Designing a minibinder against a glutaredoxin family protein

The target was a glutaredoxin family protein from Actinomycetota, and the sequence used may be just one domain of it.

Target sequence: MKVTIIGRPGCHLCEVAEGVIKDLILERDIEFEKLSILDDPKLAARYSEEIPVILIDGKVHDIFRVDEKRFLNAIGDGSTR

Starting binder, a helical design of 73 residues: SIRRLLREIYEEVSYDDELYDLFIDILNAMDNPRAMLKVIKRLLKRAEEKGASEAIRLLRRLIREVEEEIASQ

Co-folded model of the target and the binder:
């Protein structure tokens, strides 16, 4: 399972979302990746008005925020199996 | 525009778990306008069942704009 945050440097909401996700996955076997719309024009074209975008296994899970209950439900028993 | 409508719809559905899940499904379907349209109609049906009047109005406008996008292909 891989969790990706799409954001950019200087994005306050992106930094908040990153902190929440890192805390929630800390003791789980979950891969984490952070991407910037500044580094890839395709990411900017697709996501720039919605950052931070949280992807789980490449699919949009949430935008602008991380809801802890939603996130934990979505990663389910992936790490507790 | 489609993105402006999506932003307005976000404000009307983000508080309701069932509606928000469908809204996120719309975002995951944006690269396929015909698939996107099917999900929008599903969200509209659930919004009608819940009486979410502003979401209903916005979703009907979104349907028209996506249909126009498909017709312009």
């Amino acid at each position: 399972m891989k969790v990706t945050i799409i954001g950019r440097p200087g994005c306050h909401l992106c930094e908040v979302a990153e902190g929440v996700i890192k805390d929630l996955i800390l003791e789980r076997d979950i891969e984490f990746e952070k991407l910037s719309i500044l580094d890839d024009p395709k990411l900017a074209a697709r996501y720039s008005e919605e950052i931070p975008v949280i992807l789980i296994d490449g699919k949009v899970h949430d935008i602008f925020r991380v809801d802890e209950k939603r996130f934990l439900n979505a990663i389910g028993d992936g790490s507790t199996r | 525009s489609i993105r402006r409508l999506l932003r307005e719809i976000y404000e009307e559905v983000s508080y309701d778990d069932e509606l928000y899940d469908l809204f996120i499904d719309i975002l995951n379907a944006m690269d396929n306008p015909r698939a996107m349209l099917k999900v929008i109609k599903r969200l509209l049906k659930r919004a009608e069942e819940k009486g979410a009047s502003e979401a209903i109005r916005l979703l009907r406008r979104l349907i028209r704009e996506v249909e126009e996008e498909i017709a312009s292909q």

The site centred on the target's strand from K59 to I63, together with loop residues E49, E50, F64 and R65 and helical residues R46 and R70. It offered hydrophobic side chains (V60, I63, F64) among charged ones, and the binder faced it with its first two helices.

Every structure here was computed, and every verdict on binding comes from a predicted rating of the interface, with nothing measured. Each round made one mutation in the binder and compared the result with the running best, initially the starting design.

1. Y20H changed a tyrosine in helix 2 that hydrogen-bonded to the target's D62 and lay against D62 and R70. Predicted binding was weaker, and the mutation was dropped. Histidine kept the hydrogen bond and the R70 contact but no longer packed on D62. The binder's D21 lost its salt bridge to R70, while its D17 formed one and its R3 reached the target's R46. The smaller ring probably covered this patch less well.

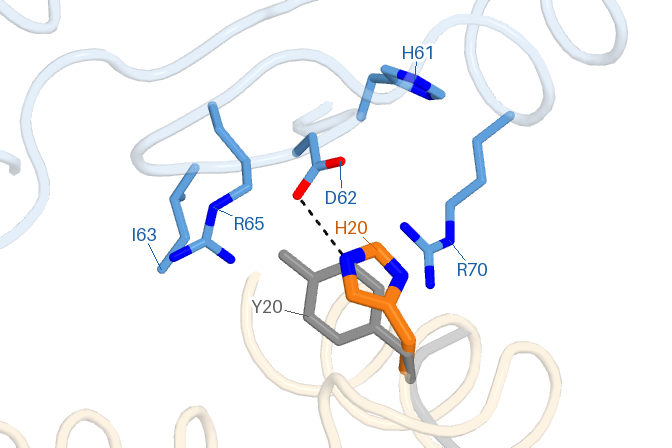
Y20H near the target's D62 and R70, with the old side chain in gray, the new one in orange and target residues in blue. Here and below, any dashes link polar atoms that lie close in one sampled model; a bond that most other predictions lack is treated as absent in the text.

2. I40A shortened an isoleucine in helix 3 that had no steady contact with the target. Computed binding stayed about level, so the running best was unchanged. Alanine made no steady contact either, which fits a position outside the interface.

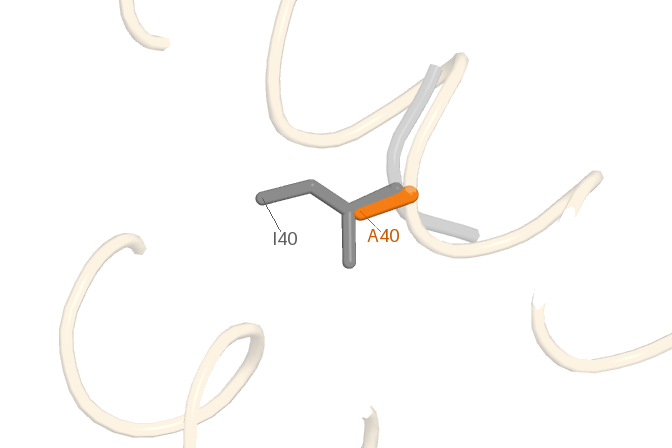
I40A, with no target residue close enough to be drawn.

3. L27M replaced a helix 2 leucine that rested on the target's I63. The mutation was predicted to be tolerated, without a gain, and was not kept. Methionine held the I63 contact and also reached the target's E50. A flexible hydrophobic chain could apparently do the same job as leucine.

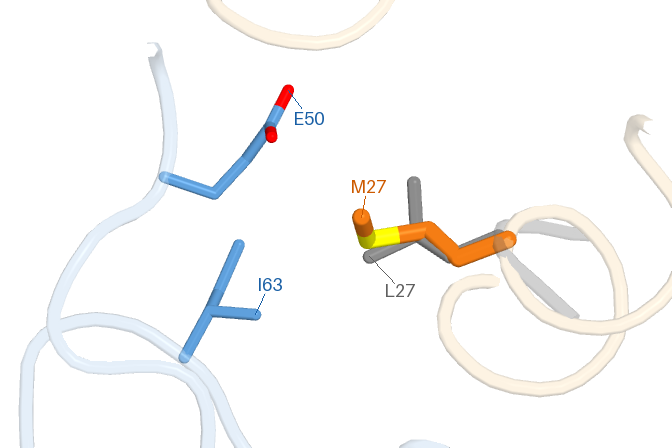
L27M beside the target's E50 and I63.

4. S14R altered a loop serine that only grazed the target's R65. The variant came out ahead in the prediction and became the running best. Arginine also just brushed R65, so the contacts did not explain the gain.

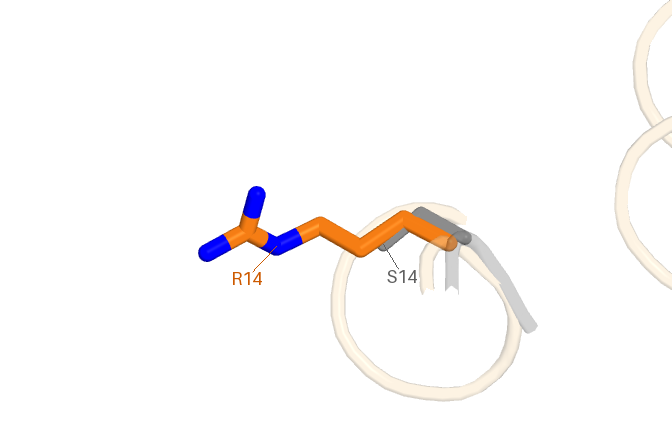
S14R, with no target residue near enough to appear.

5. R7D reversed the charge of a helix 1 arginine that, in the running best, hydrogen-bonded to the backbone of the target's E49 and leaned on F64. Computed binding went down, and R7 was retained. Aspartate made no steady contact with the target. It was probably too short to reach, and its negative charge was a poor match for the acidic E49 and E50.

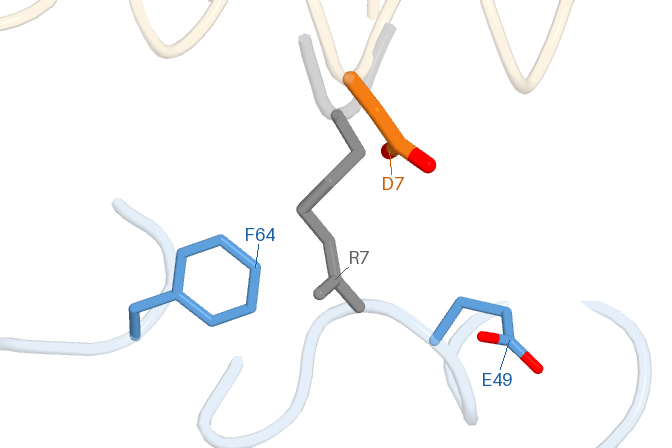
R7D with the target's E49 and F64.

6. I24Y put an aromatic ring in place of a helix 2 isoleucine that sat against the target's V60 and H61. Predicted binding was far weaker, and the variant was discarded. It could not be placed on the target with confidence, so no new contacts could be read. Tyrosine may have been too bulky for a spot so close to the strand.

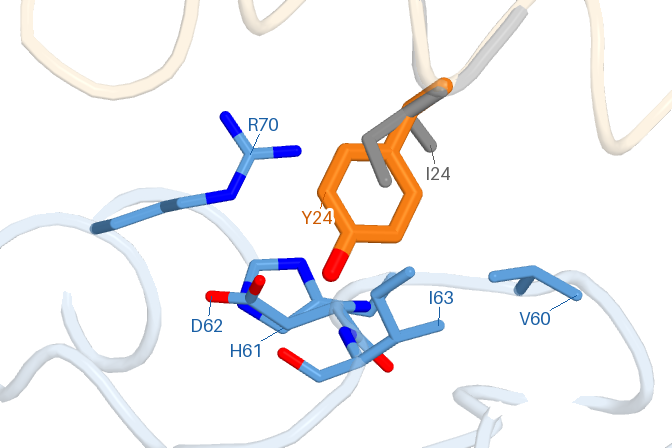
I24Y laid onto the earlier design's pose, near the target's V60, H61 and D62.

7. N28Q lengthened a helix 2 asparagine that touched the target's K59 and V60 and hydrogen-bonded to the V60 backbone. It came out behind in the prediction and was set aside. Glutamine preserved those interactions and added a backbone hydrogen bond with the target's R46, while the binder's I24 gained contact with D62. The contacts gave no clear reason for the loss, though the longer chain may have paid more to hold the same geometry.

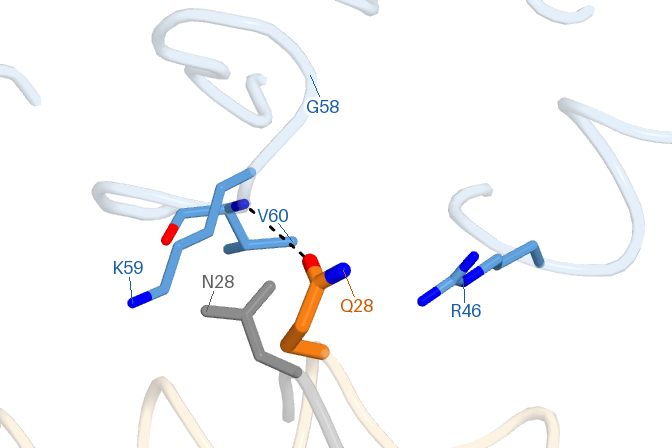
N28Q among the target's R46, K59 and V60.

8. E11P replaced a helix 1 glutamate that had no steady partner on the target. The mutation was predicted to be advantageous and joined S14R in the running best. Proline had no steady partner either. The binder's R14 now lay close to the like-charged R65 of the target, and its R7 lost contact with F64, neither an obvious benefit. Proline may have reshaped the end of the helix, but the contacts left the gain unexplained.

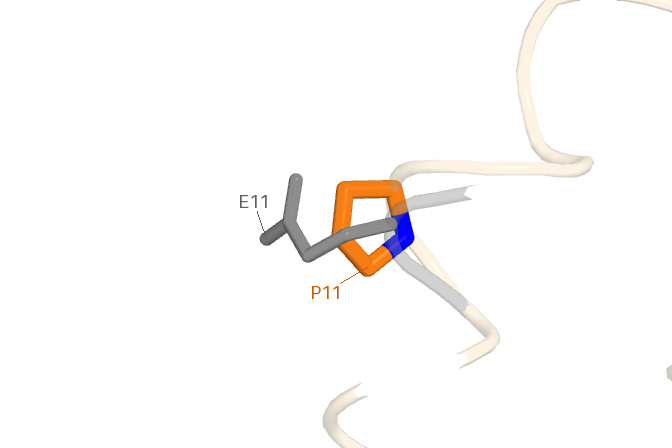
E11P, with no target residue within drawing distance.

9. L27F tried an aromatic ring at the leucine that lay on the target's I63. Predicted binding hardly moved, and leucine stayed. Phenylalanine touched the target's E50, V60 and I63, and the binder's I24 picked up D62 and I63. As with methionine, there seemed to be room for another hydrophobic side chain, but wider contact brought no advantage.

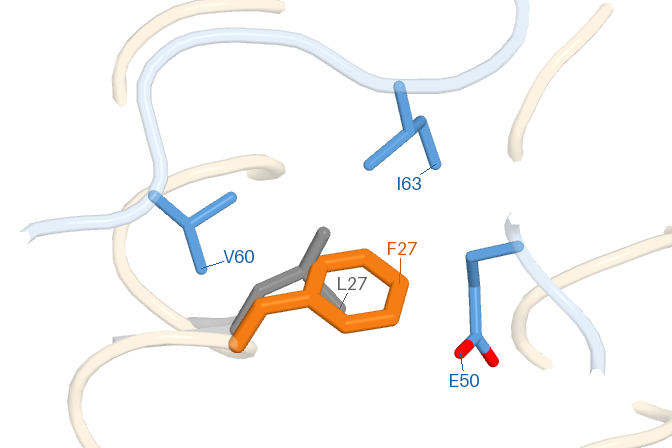
L27F against the target's E50, V60 and I63.

10. L27P exchanged the same leucine, still resting on the target's I63, for proline. Computed binding fell sharply, and the running best stood. Proline lost I63 and only skimmed V60, although the binder's I24 gained contact with D62. Unlike leucine, methionine and phenylalanine, it probably lacked the reach to cover I63. Having no backbone NH, it may also have distorted helix 2.

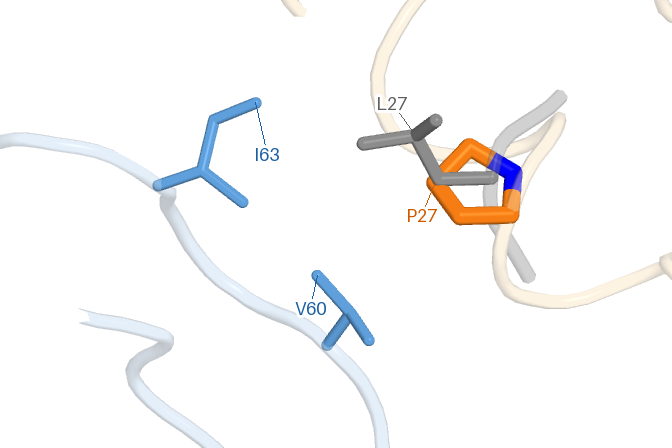
L27P near the target's V60 and I63.

11. R14E reversed the charge of the loop arginine that lay near the target's R65. Predicted binding was weaker, so R14 remained. Glutamate made only glancing contact with R65 and formed no salt bridge. Simple charge pairing would have favored glutamate, so it could not account for arginine doing better here than both glutamate and serine.

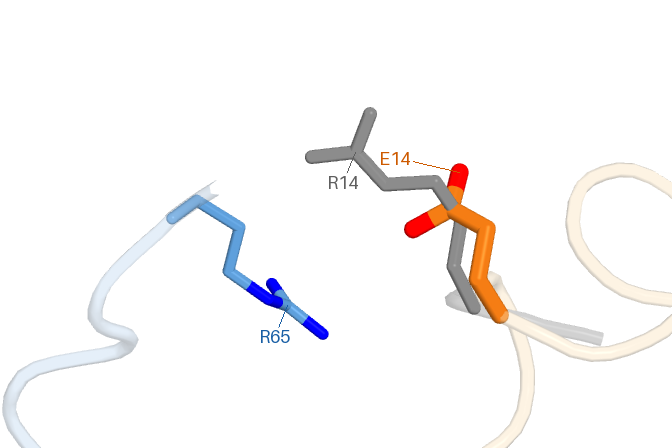
R14E beside the target's R65.

12. Y10H changed a helix 1 tyrosine that packed against the target's I63 and F64. The variant came out far behind in the prediction and was not kept. Histidine still touched both residues, and the binder's R3 gained a hydrogen bond to the backbone of the target's A45. A smaller, more polar ring probably buried this hydrophobic pair less effectively, even while touching it.

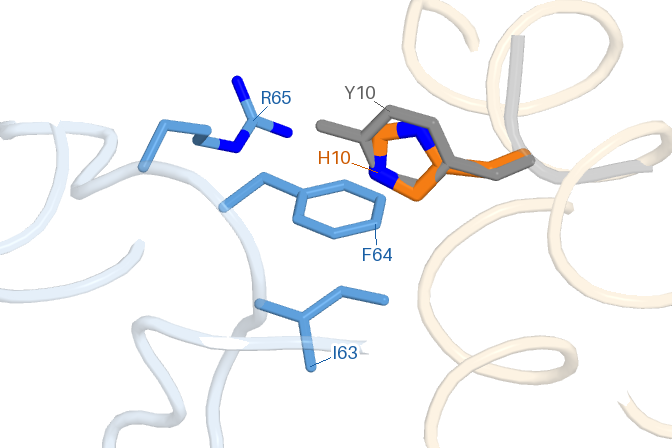
Y10H with the target's I63, F64 and R65.

13. I24D placed a negative charge at the isoleucine that lay against the target's V60 and H61. It was predicted to be highly damaging and was dropped. The modelling gave no trustworthy arrangement of the complex. Burying a carboxylate against V60 and near the target's acidic D62 would probably be costly. Together with the tyrosine result, this suggested a need for a compact hydrophobic side chain.

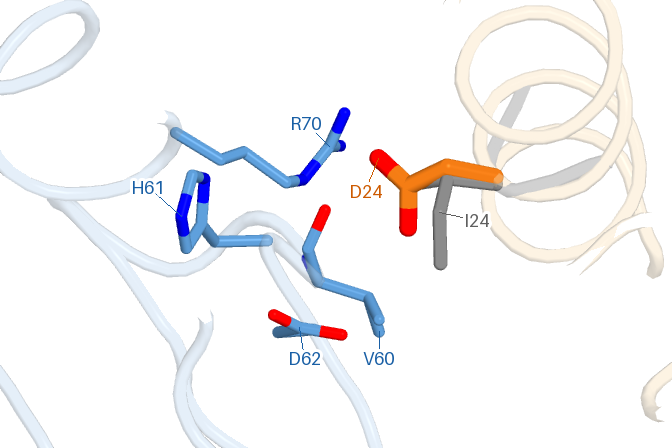
I24D laid onto the earlier design's pose, near the target's V60, H61 and D62.

14. Y20H was tried again, now alongside E11P and S14R, at the tyrosine that hydrogen-bonded to the target's D62 and lay against D62 and R70. Computed binding went down steeply, a larger loss than in round 1, and Y20 stayed. Histidine again kept the hydrogen bond and the R70 contact, while the packing on D62 and the binder's D21 salt bridge to R70 were lost. This time no new contacts appeared, which may explain the larger drop.

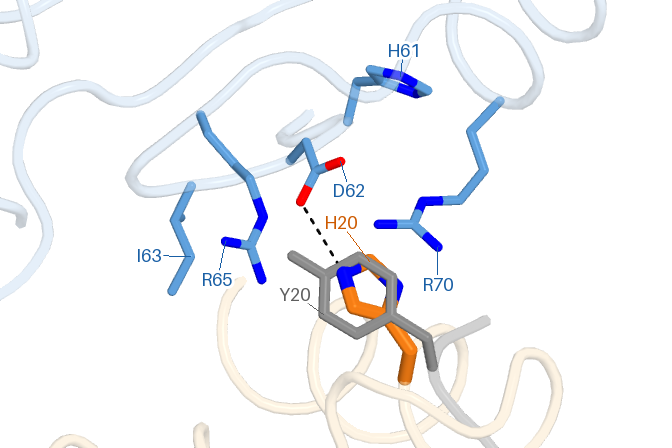
Y20H near the target's D62, R65 and R70.

15. Y10T substituted a small, branched side chain for the tyrosine covering the target's I63 and F64. Predicted binding was much weaker, and the mutation was discarded. Threonine touched F64 but lost I63. Since histidine had also fared badly, the position seemed to need the broad, mostly nonpolar surface of tyrosine.

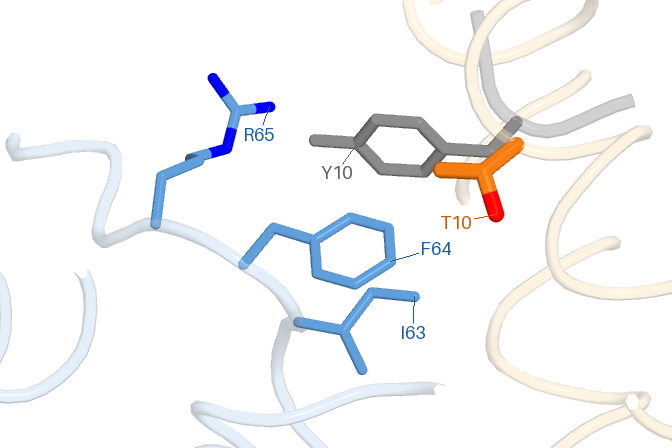
Y10T with the target's I63, F64 and R65.

16. I24Y was revisited with E11P now present, again replacing the isoleucine against the target's V60 and H61. It came out far behind in the prediction, leaving the running best as it was. Once more no reliable placement emerged, which supported the inference that the ring did not fit here.

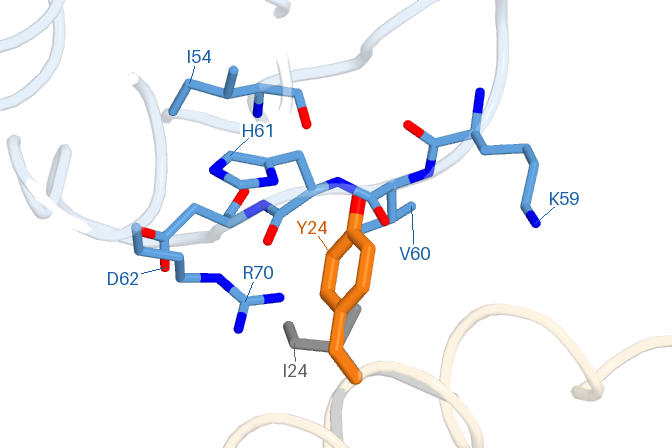
I24Y laid onto the earlier design's pose, near the target's K59, V60, H61 and D62.

17. R3H replaced a helix 1 arginine that formed a salt bridge with the target's E50 and a hydrogen bond to the backbone of R46. Computed binding went up, and the variant became the running best. Histidine hydrogen-bonded to E50 and lay against the target's E49. Elsewhere the binder's R7 regained F64, its F23 met I63 and its L27 reached V60. The shorter side chain may have let the helices settle closer to the hydrophobic patch, outweighing the lost salt bridge.

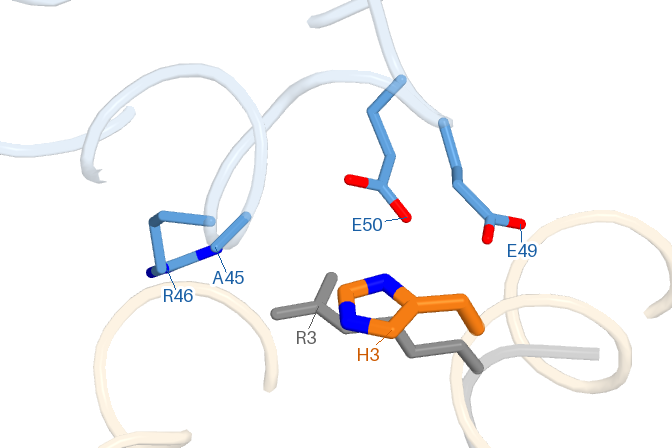
R3H among the target's A45, R46, E49 and E50.

The best design overall carried R3H, E11P and S14R. Its predicted binding was far stronger than that of the starting design, and its interface was modelled with confidence.

Final sequence: SIHRLLREIYPEVRYDDELYDLFIDILNAMDNPRAMLKVIKRLLKRAEEKGASEAIRLLRRLIREVEEEIASQ

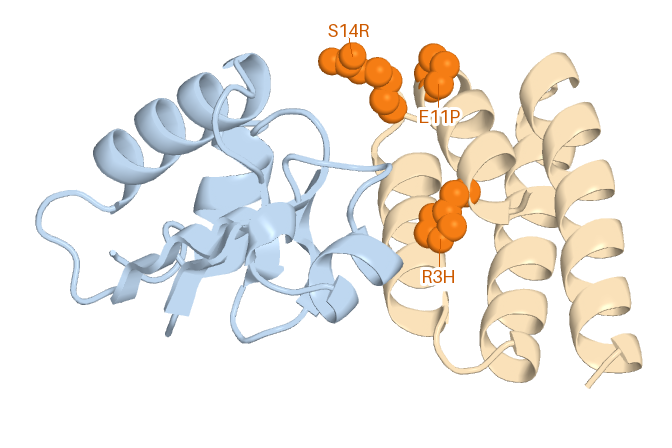
The whole final complex, with the target in pale blue, the binder in pale orange and the side chains that differ from the start as orange spheres.

For this target, the predictions favor a binder that covers V60, I63 and F64 with well-fitted hydrophobic side chains. Binder position 10 did best with the large ring of tyrosine, which in the final model also hydrogen-bonded to the target's R65. Position 24 called for the compact isoleucine, whereas position 27 accepted leucine, methionine or phenylalanine.

Around that core, the predictions favor polar partners of the right length and charge. These were the binder's Y20 on D62 and R70, N28 on the V60 backbone, R7 in a salt bridge with E49, and H3 at E49 and E50. The binder's D21 also paired with R70, though it was never mutated. P11 and R14 were preferred for reasons the contacts did not reveal.

The predictions argue most strongly against bulk or negative charge at binder position 24, smaller polar residues at 10 and 20, and proline at 27. They also disfavor acidic residues at 7 and 14, and lengthening N28 to glutamine.